Side-chain changes in a minibinder against a tRNA-binding domain-containing protein

The target was a tRNA-binding domain-containing protein, with the sequence: MERKEGTTYDSFSALDVRVGKILTANLHPKAKKPAYQLTIDFGALGVKKSSAQLTVQYQPEDLIGRLVVAVVNFPPRVIGGFTSEVLVLGAVHEDGAVTLLTPERAVPLGAPIA

The starting minibinder had the sequence: SLSRREVEAVIRFLEAVGDAIERMGIPGSDDLIDSAREIAKLLRYYIDRNAAMVESLIEQAREFLAELGIPIEDVIEAARR

Computed backbone of the complex, before any changes:
């Protein structure tokens, strides 16, 4: 994968990226590609929903209680009747599998990423 | 960008689309009903709160309606009359 074109620090600063904790994970019954419907606790920011393609490496029990990193300020996206409010971040393998990002040490829910 | 009146017309049309599909009783149509209603609900929430969110949701409405063969422009134009 080639390096993306250059961008600005302001473009990065415009993203609101937070730590959250997955509360529930269920298979998304109407997604064309396998995905989980997640609810994620961001502390003072509240609980938010996400549709995330994590089924290759994770079962629901692997996800519940896990700390994750997500962008929280994109417009919501409606997918098969489900509203996805946040984008959960992960490292993408060449085969398309996703490995989640998580804080290396404990941080409060809703902690910002810089 | 669309006027408030034009956004309200899109909202009402999406609600009407969801209601019409529900009345037809087509097996397997729940995701279409839910999508129409969710986009309308989000537009109602953001219409007086966040113009950037409204613009994104109007584009989602455009994509949704286009898959049903309905140009969103027809809905917008009807609101201008």
């Amino acid at each position: 994968m080639e390096r993306k074109e250059g961008t600005t620090y302001d473009s990065f600063s415009a993203l609101d990226v937070r730590v959250g904790k997955i509360l529930t994970a269920n298979l998304h019954p109407k997604a064309k590609k396998p995905a989980y419907q997640l609810t994620i606790d961001f502390g003072a920011l509240g609980v938010k929903k996400s549709s995330a393609q994590l089924t290759v490496q994770y079962q629901p029990e692997d996800l519940i209680g896990r700390l994750v990193v997500a962008v929280v300020n994109f417009p919501p996206r409606v997918i098969g009747g489900f509203t996805s409010e946040v984008l959960v971040l992960g490292a993408v393998h060449e085969d398309g599998a996703v490995t989640l990002l998580t804080p290396e040490r404990a941080v409060p829910l809703g902690a910002p990423i810089a | 960008s669309l006027s408030r009146r034009e956004v309200e017309a899109v909202i009402r049309f999406l609600e009407a689309v969801g209601d019409a599909i529900e009345r037809m009783g087509i097996p397997g149509s729940d995701d279409l009903i839910d999508s129409a209603r969710e986009i309308a609900k989000l537009l109602r929430y953001y219409i007086d709160r966040n113009a950037a969110m409204v613009e994104s949701l109007i584009e989602q409405a455009r994509e949704f309606l286009a898959e049903l063969g309905i140009p969103i422009e027809d809905v917008i134009e009807a609101a201008r009359r």

Every structure and binding effect described here was predicted by computation, not measured.

The first candidate changed aspartate 31 to isoleucine and glutamine 60 to isoleucine, and was predicted to bind far more loosely than the starting binder. Asp31, on the binder's second helix, had rested against target Lys30 and Gly80. Gln60, on the third, had hydrogen-bonded to the backbone of target Pro76 and Val78 while lying against Arg77. Isoleucine cannot make such bonds, but no reliable complex emerged, and the two effects could not be separated. The starting design remained the template, the best so far and the basis for further changes.

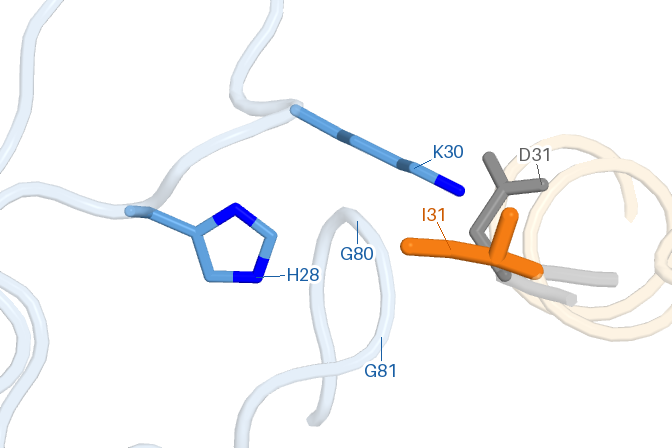
Binder aspartate 31 (gray) changed to isoleucine (orange), with target His28, Lys30, Gly80 and Gly81 (blue). Only one of the repeated predictions is pictured each time, with dashes for its possible hydrogen bonds; only those that persist from model to model count as bonds in the text.

With glutamine 60 changed to glutamate, the predicted interaction suffered greatly, and the binder could not be placed with confidence. Glutamate has nearly the shape of glutamine but trades the amide's hydrogen-bond donor for a negative charge, which probably suited the target's backbone carbonyls poorly, even with Arg77 nearby.

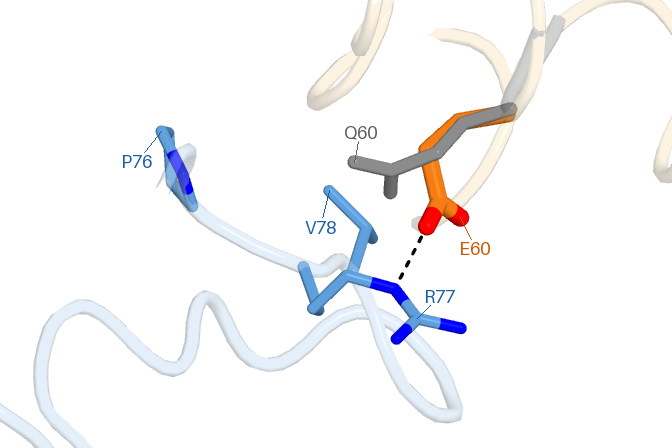
Binder glutamine 60 to glutamate, with target Pro76, Arg77 and Val78.

Changing glutamine 60 to tryptophan sharply decreased the computed affinity relative to the template. No dependable binding mode was found. A bulky, rigid indole presumably could not reproduce the bonds that the slender amide had made to the target backbone.

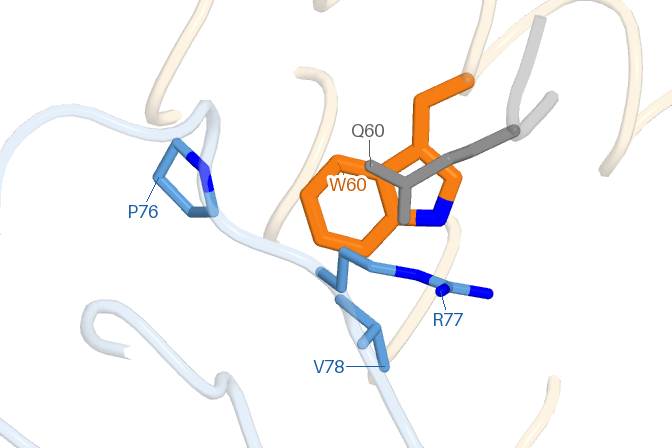
Binder glutamine 60 to tryptophan, with target Pro76, Arg77 and Val78.

The candidate changing aspartate 31 to tyrosine was predicted to associate more readily than the template. Tyr31 met the same target residues as the aspartate, Lys30 and Gly80. Its ring may have covered the lysine's hydrocarbon stem and the exposed glycine backbone better than a short carboxylate could. This candidate became the template.

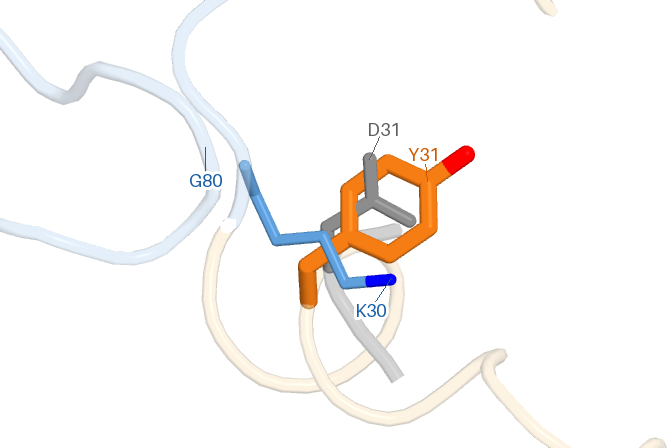
Binder aspartate 31 to tyrosine, with target Lys30 and Gly80.

With isoleucine 39 changed to tryptophan, the modelled binder bound less readily. Ile39, on the second helix, had made a hydrophobic contact with target Val78. The variant's placement was uncertain, so crowding by the larger ring was only a possible explanation, and isoleucine was kept.

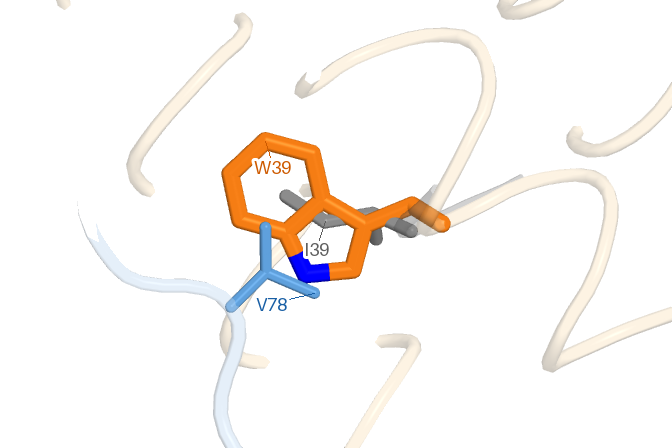
Binder isoleucine 39 to tryptophan, with target Val78.

Once leucine 42 was changed to tyrosine, the binder was expected to hold the target about as before. This second-helix position kept its contact with target Pro76 and now also reached Thr83. There seemed to be room for a ring, but the added contact brought no clear advantage, and the template retained leucine.

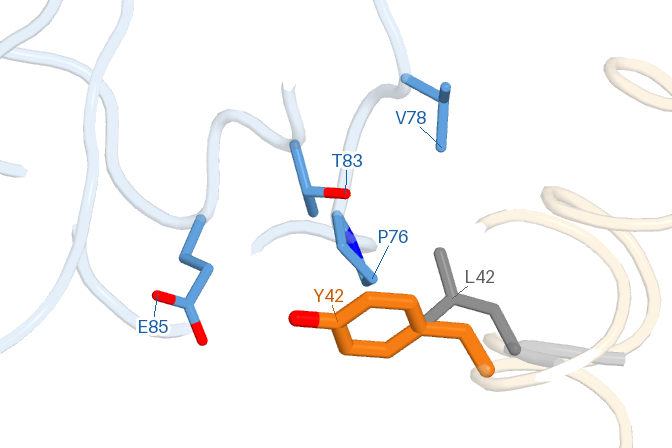
Binder leucine 42 to tyrosine, with target Pro76, Val78, Thr83 and Glu85.

When serine 56 was changed to tyrosine, the computed interaction suffered badly. Ser56, on the third helix, had sat against target Pro75, and the variant gave no trustworthy complex. The helix probably approached the proline too closely to admit an aromatic ring.

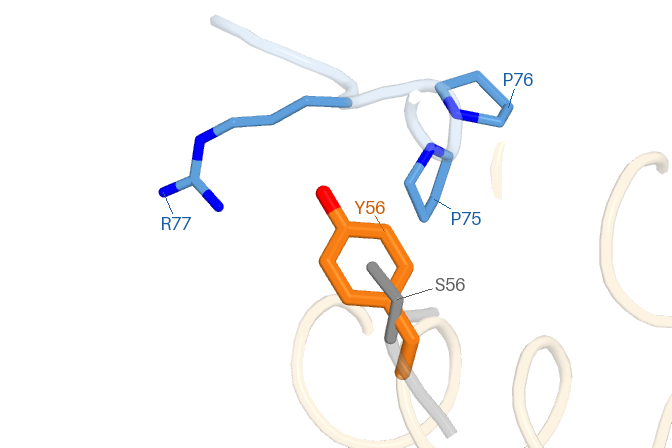
Binder serine 56 to tyrosine, with target Pro75, Pro76 and Arg77.

Changing aspartate 34 to phenylalanine together with methionine 53 to leucine greatly decreased the predicted affinity. Asp34, on the second helix, had touched target Gly81, while Met53, on the third, had lain against target Phe74 and Pro75. The new contacts could not be established, and either change or both could have been responsible.

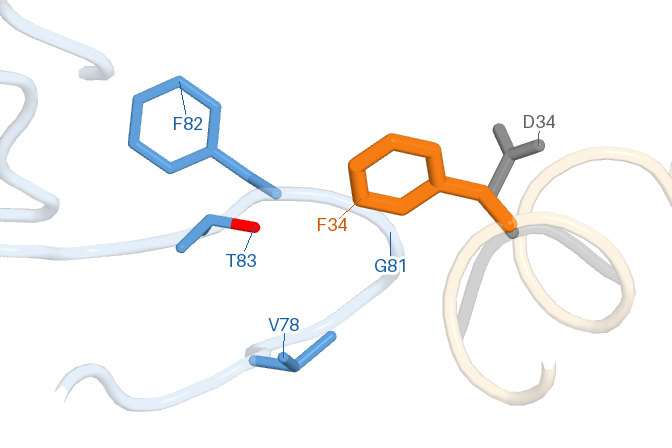
Binder aspartate 34 to phenylalanine, with target Val78, Gly81, Phe82 and Thr83.

The next candidate changed serine 35 to alanine and tyrosine 46 to phenylalanine, and was predicted to associate far less readily than the template. Each change removed a hydroxyl from the second helix. Ser35 had hydrogen-bonded to the backbone of target Gly81, and Tyr46 had leaned on target Pro76. Loss of the serine's bond was a plausible cause, but neither change was tried alone and the bound arrangement was unresolved.

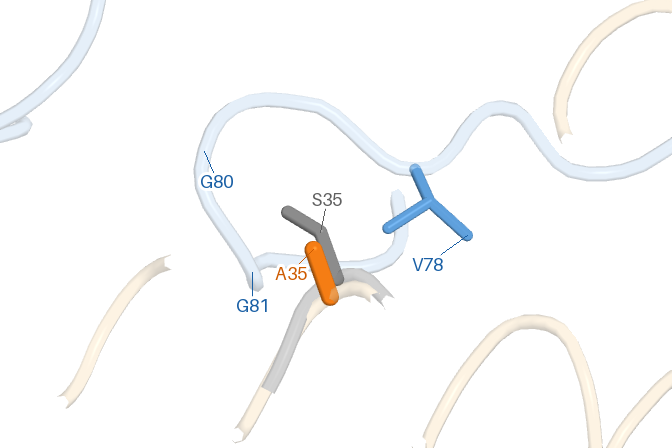
Binder serine 35 to alanine, with target Val78, Gly80 and Gly81.

With methionine 53 changed to tyrosine, the modelled binder bound more readily. Tyr53 preserved the contacts with target Phe74 and Pro75, extended to Pro76, and hydrogen-bonded to the backbone of Asn73 and Phe74. Aromatic faces pair well with proline rings, so both the broader packing and the new bonds may have helped. Tyr53 joined Tyr31 in the template.

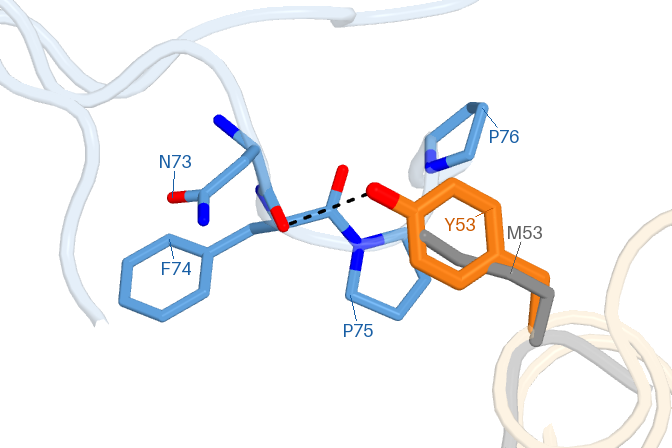
Binder methionine 53 to tyrosine, with target Asn73, Phe74, Pro75 and Pro76.

Once serine 56 was changed to aspartate and glutamine 60 to histidine, the binder was predicted to bind far more loosely. Asp56 still touched target Pro75. His60 lay against target Arg77 and Val78 and kept the backbone bond to Val78, but lost the one to Pro76. That loss, or the cost of placing a charge against a nonpolar proline, could have accounted for the decline.

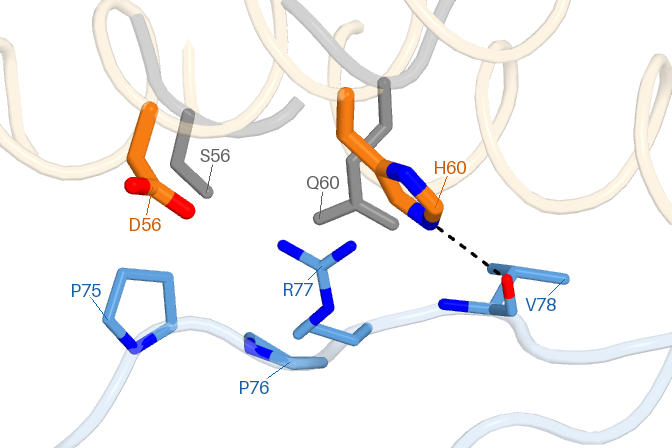
Binder serine 56 to aspartate and glutamine 60 to histidine, with target Pro75, Pro76, Arg77 and Val78.

On changing glutamine 60 to proline, the computed interaction suffered severely, leaving no credible binding mode. Proline has no side-chain group to bond with the target backbone, and it may also have distorted the third helix.

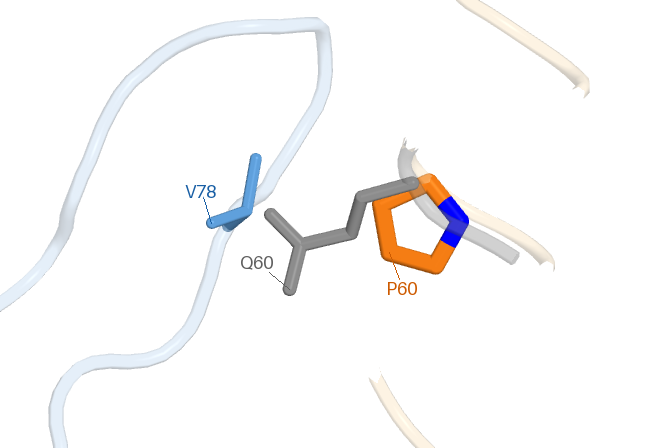
Binder glutamine 60 to proline, with target Val78 and the old binder superimposed on the new pose.

Changing serine 56 to tryptophan greatly decreased the predicted affinity. As with tyrosine at this position, the binder found no well-defined seat, which strengthened the inference that space beside target Pro75 was tight.

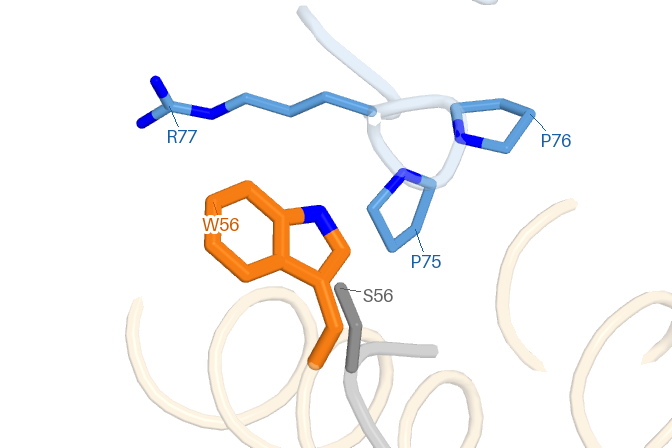
Binder serine 56 to tryptophan, with target Pro75, Pro76 and Arg77.

Glutamine 60 to tryptophan was then tried with Tyr31 and Tyr53 in place, and this candidate was expected to associate far less readily than the template. Its placement was again uncertain. The gains elsewhere apparently could not make up for the glutamine's bonds to the target backbone.

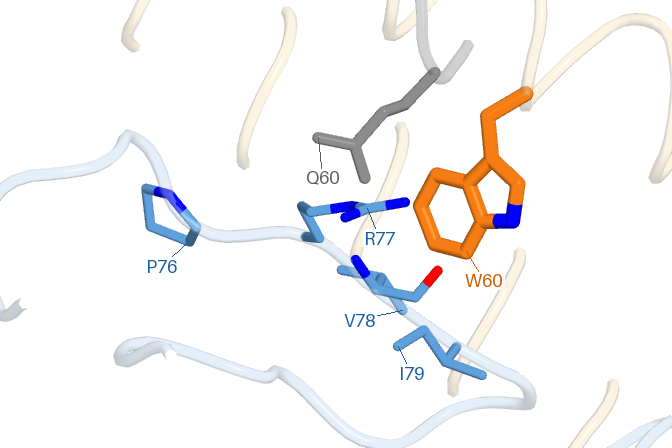
Binder glutamine 60 to tryptophan, with target Pro76, Arg77, Val78 and Ile79.

With glycine 28 changed to aspartate and tyrosine 53 to tryptophan, the modelled binder bound more readily. Residue 28, in a binder loop, only grazed target Lys30 before and after. Trp53 gave up the tyrosine's hydrogen bonds but spread across target Asn73, Phe74, Pro75 and Pro76. The wider ring may have helped, as may attraction between aspartate and lysine, but their shares were unknown. Both changes passed into the template.

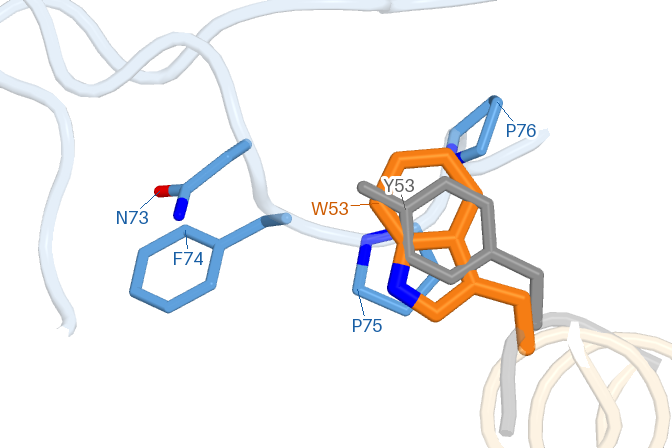
Binder tyrosine 53 to tryptophan, with target Asn73, Phe74, Pro75 and Pro76.

Once tryptophan 53 was changed back to methionine, the binder was predicted to bind far more loosely. Methionine reached target Phe74 and Pro75 but not Asn73 or Pro76. Because binder Asp28 stayed in place, the comparison isolated the advantage of tryptophan over methionine, probably its fuller coverage of the target loop, though it did not rank tryptophan against tyrosine. Trp53 was retained.

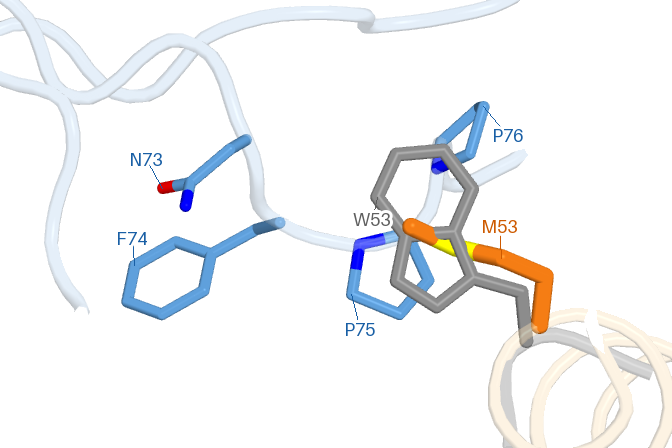
Binder tryptophan 53 to methionine, with target Asn73, Phe74, Pro75 and Pro76.

Changing isoleucine 39 to tryptophan in this template decreased the computed affinity, as it had earlier. This time the ring could be located against target Val78, the same partner the isoleucine had, so the contacts alone did not explain the loss.

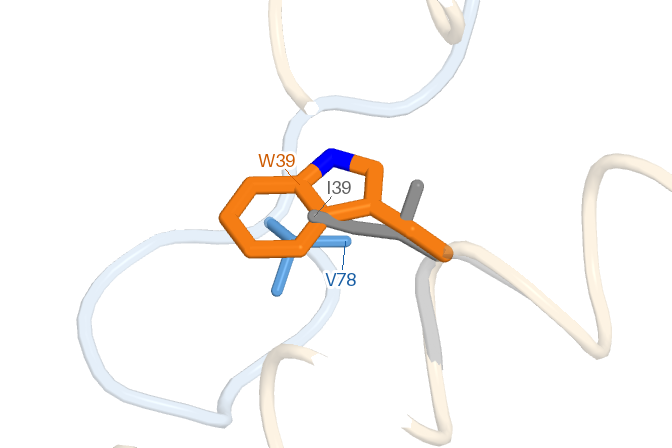
Binder isoleucine 39 to tryptophan, with target Val78.

The candidate changing isoleucine 39 to leucine was predicted to associate about as readily as the template. Leu39 also rested on target Val78, suggesting that an aliphatic side chain of this size sufficed however it branched. The template kept isoleucine.

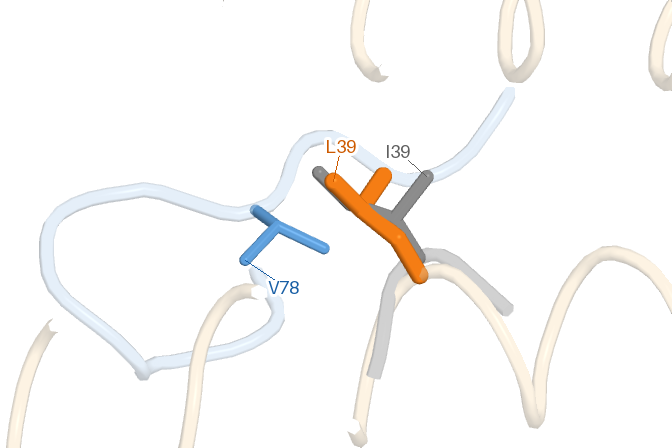
Binder isoleucine 39 to leucine, with target Val78.

The best design overall combined glycine 28 to aspartate, aspartate 31 to tyrosine and methionine 53 to tryptophan. It was predicted to bind far better than the starting design, and its interface was modelled with confidence.

Its sequence was: SLSRREVEAVIRFLEAVGDAIERMGIPDSDYLIDSAREIAKLLRYYIDRNAAWVESLIEQAREFLAELGIPIEDVIEAARR

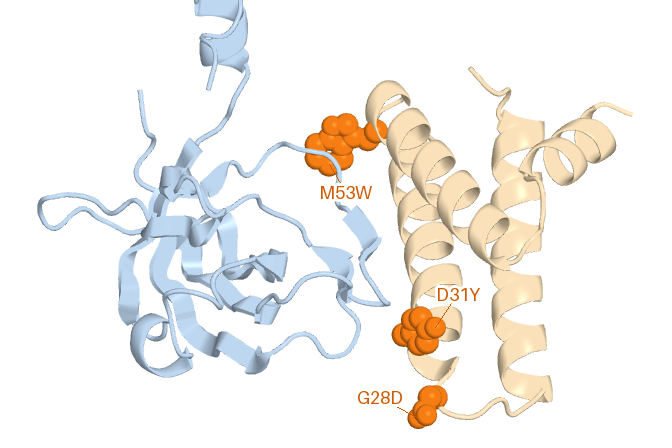
The whole final complex, with the target pale blue, the binder pale orange and the side chains that differ from the start as orange spheres.

The predictions favored a binder whose second and third helices gripped the target from Asn73 to Thr83, with aromatic rings at selected sites. Binder position 53 did better with tryptophan or tyrosine than with methionine against the target's Phe74, Pro75 and Pro76, and position 31 did better with tyrosine than aspartate against target Lys30 and Gly80. Position 60 called for glutamine, whose amide bonded to the target backbone, and position 56 for the small, neutral serine. Isoleucine or leucine suited position 39, and leucine or tyrosine suited position 42.

The favored design also kept binder Ser35 hydrogen-bonded to target Gly81, and binder Asp34 and Tyr46 against target Gly81 and Pro76, although these positions, like 28, were changed only alongside another. Binder Glu38 hydrogen-bonded to target Thr83, and binder Glu63 and Glu67 formed salt bridges with target Arg77 and Lys32, but their importance went untested. The predictions argued against replacing Gln60, placing a large ring at position 56 or putting tryptophan at position 39: added bulk appeared to pay only where the target offered both room and a surface to cover.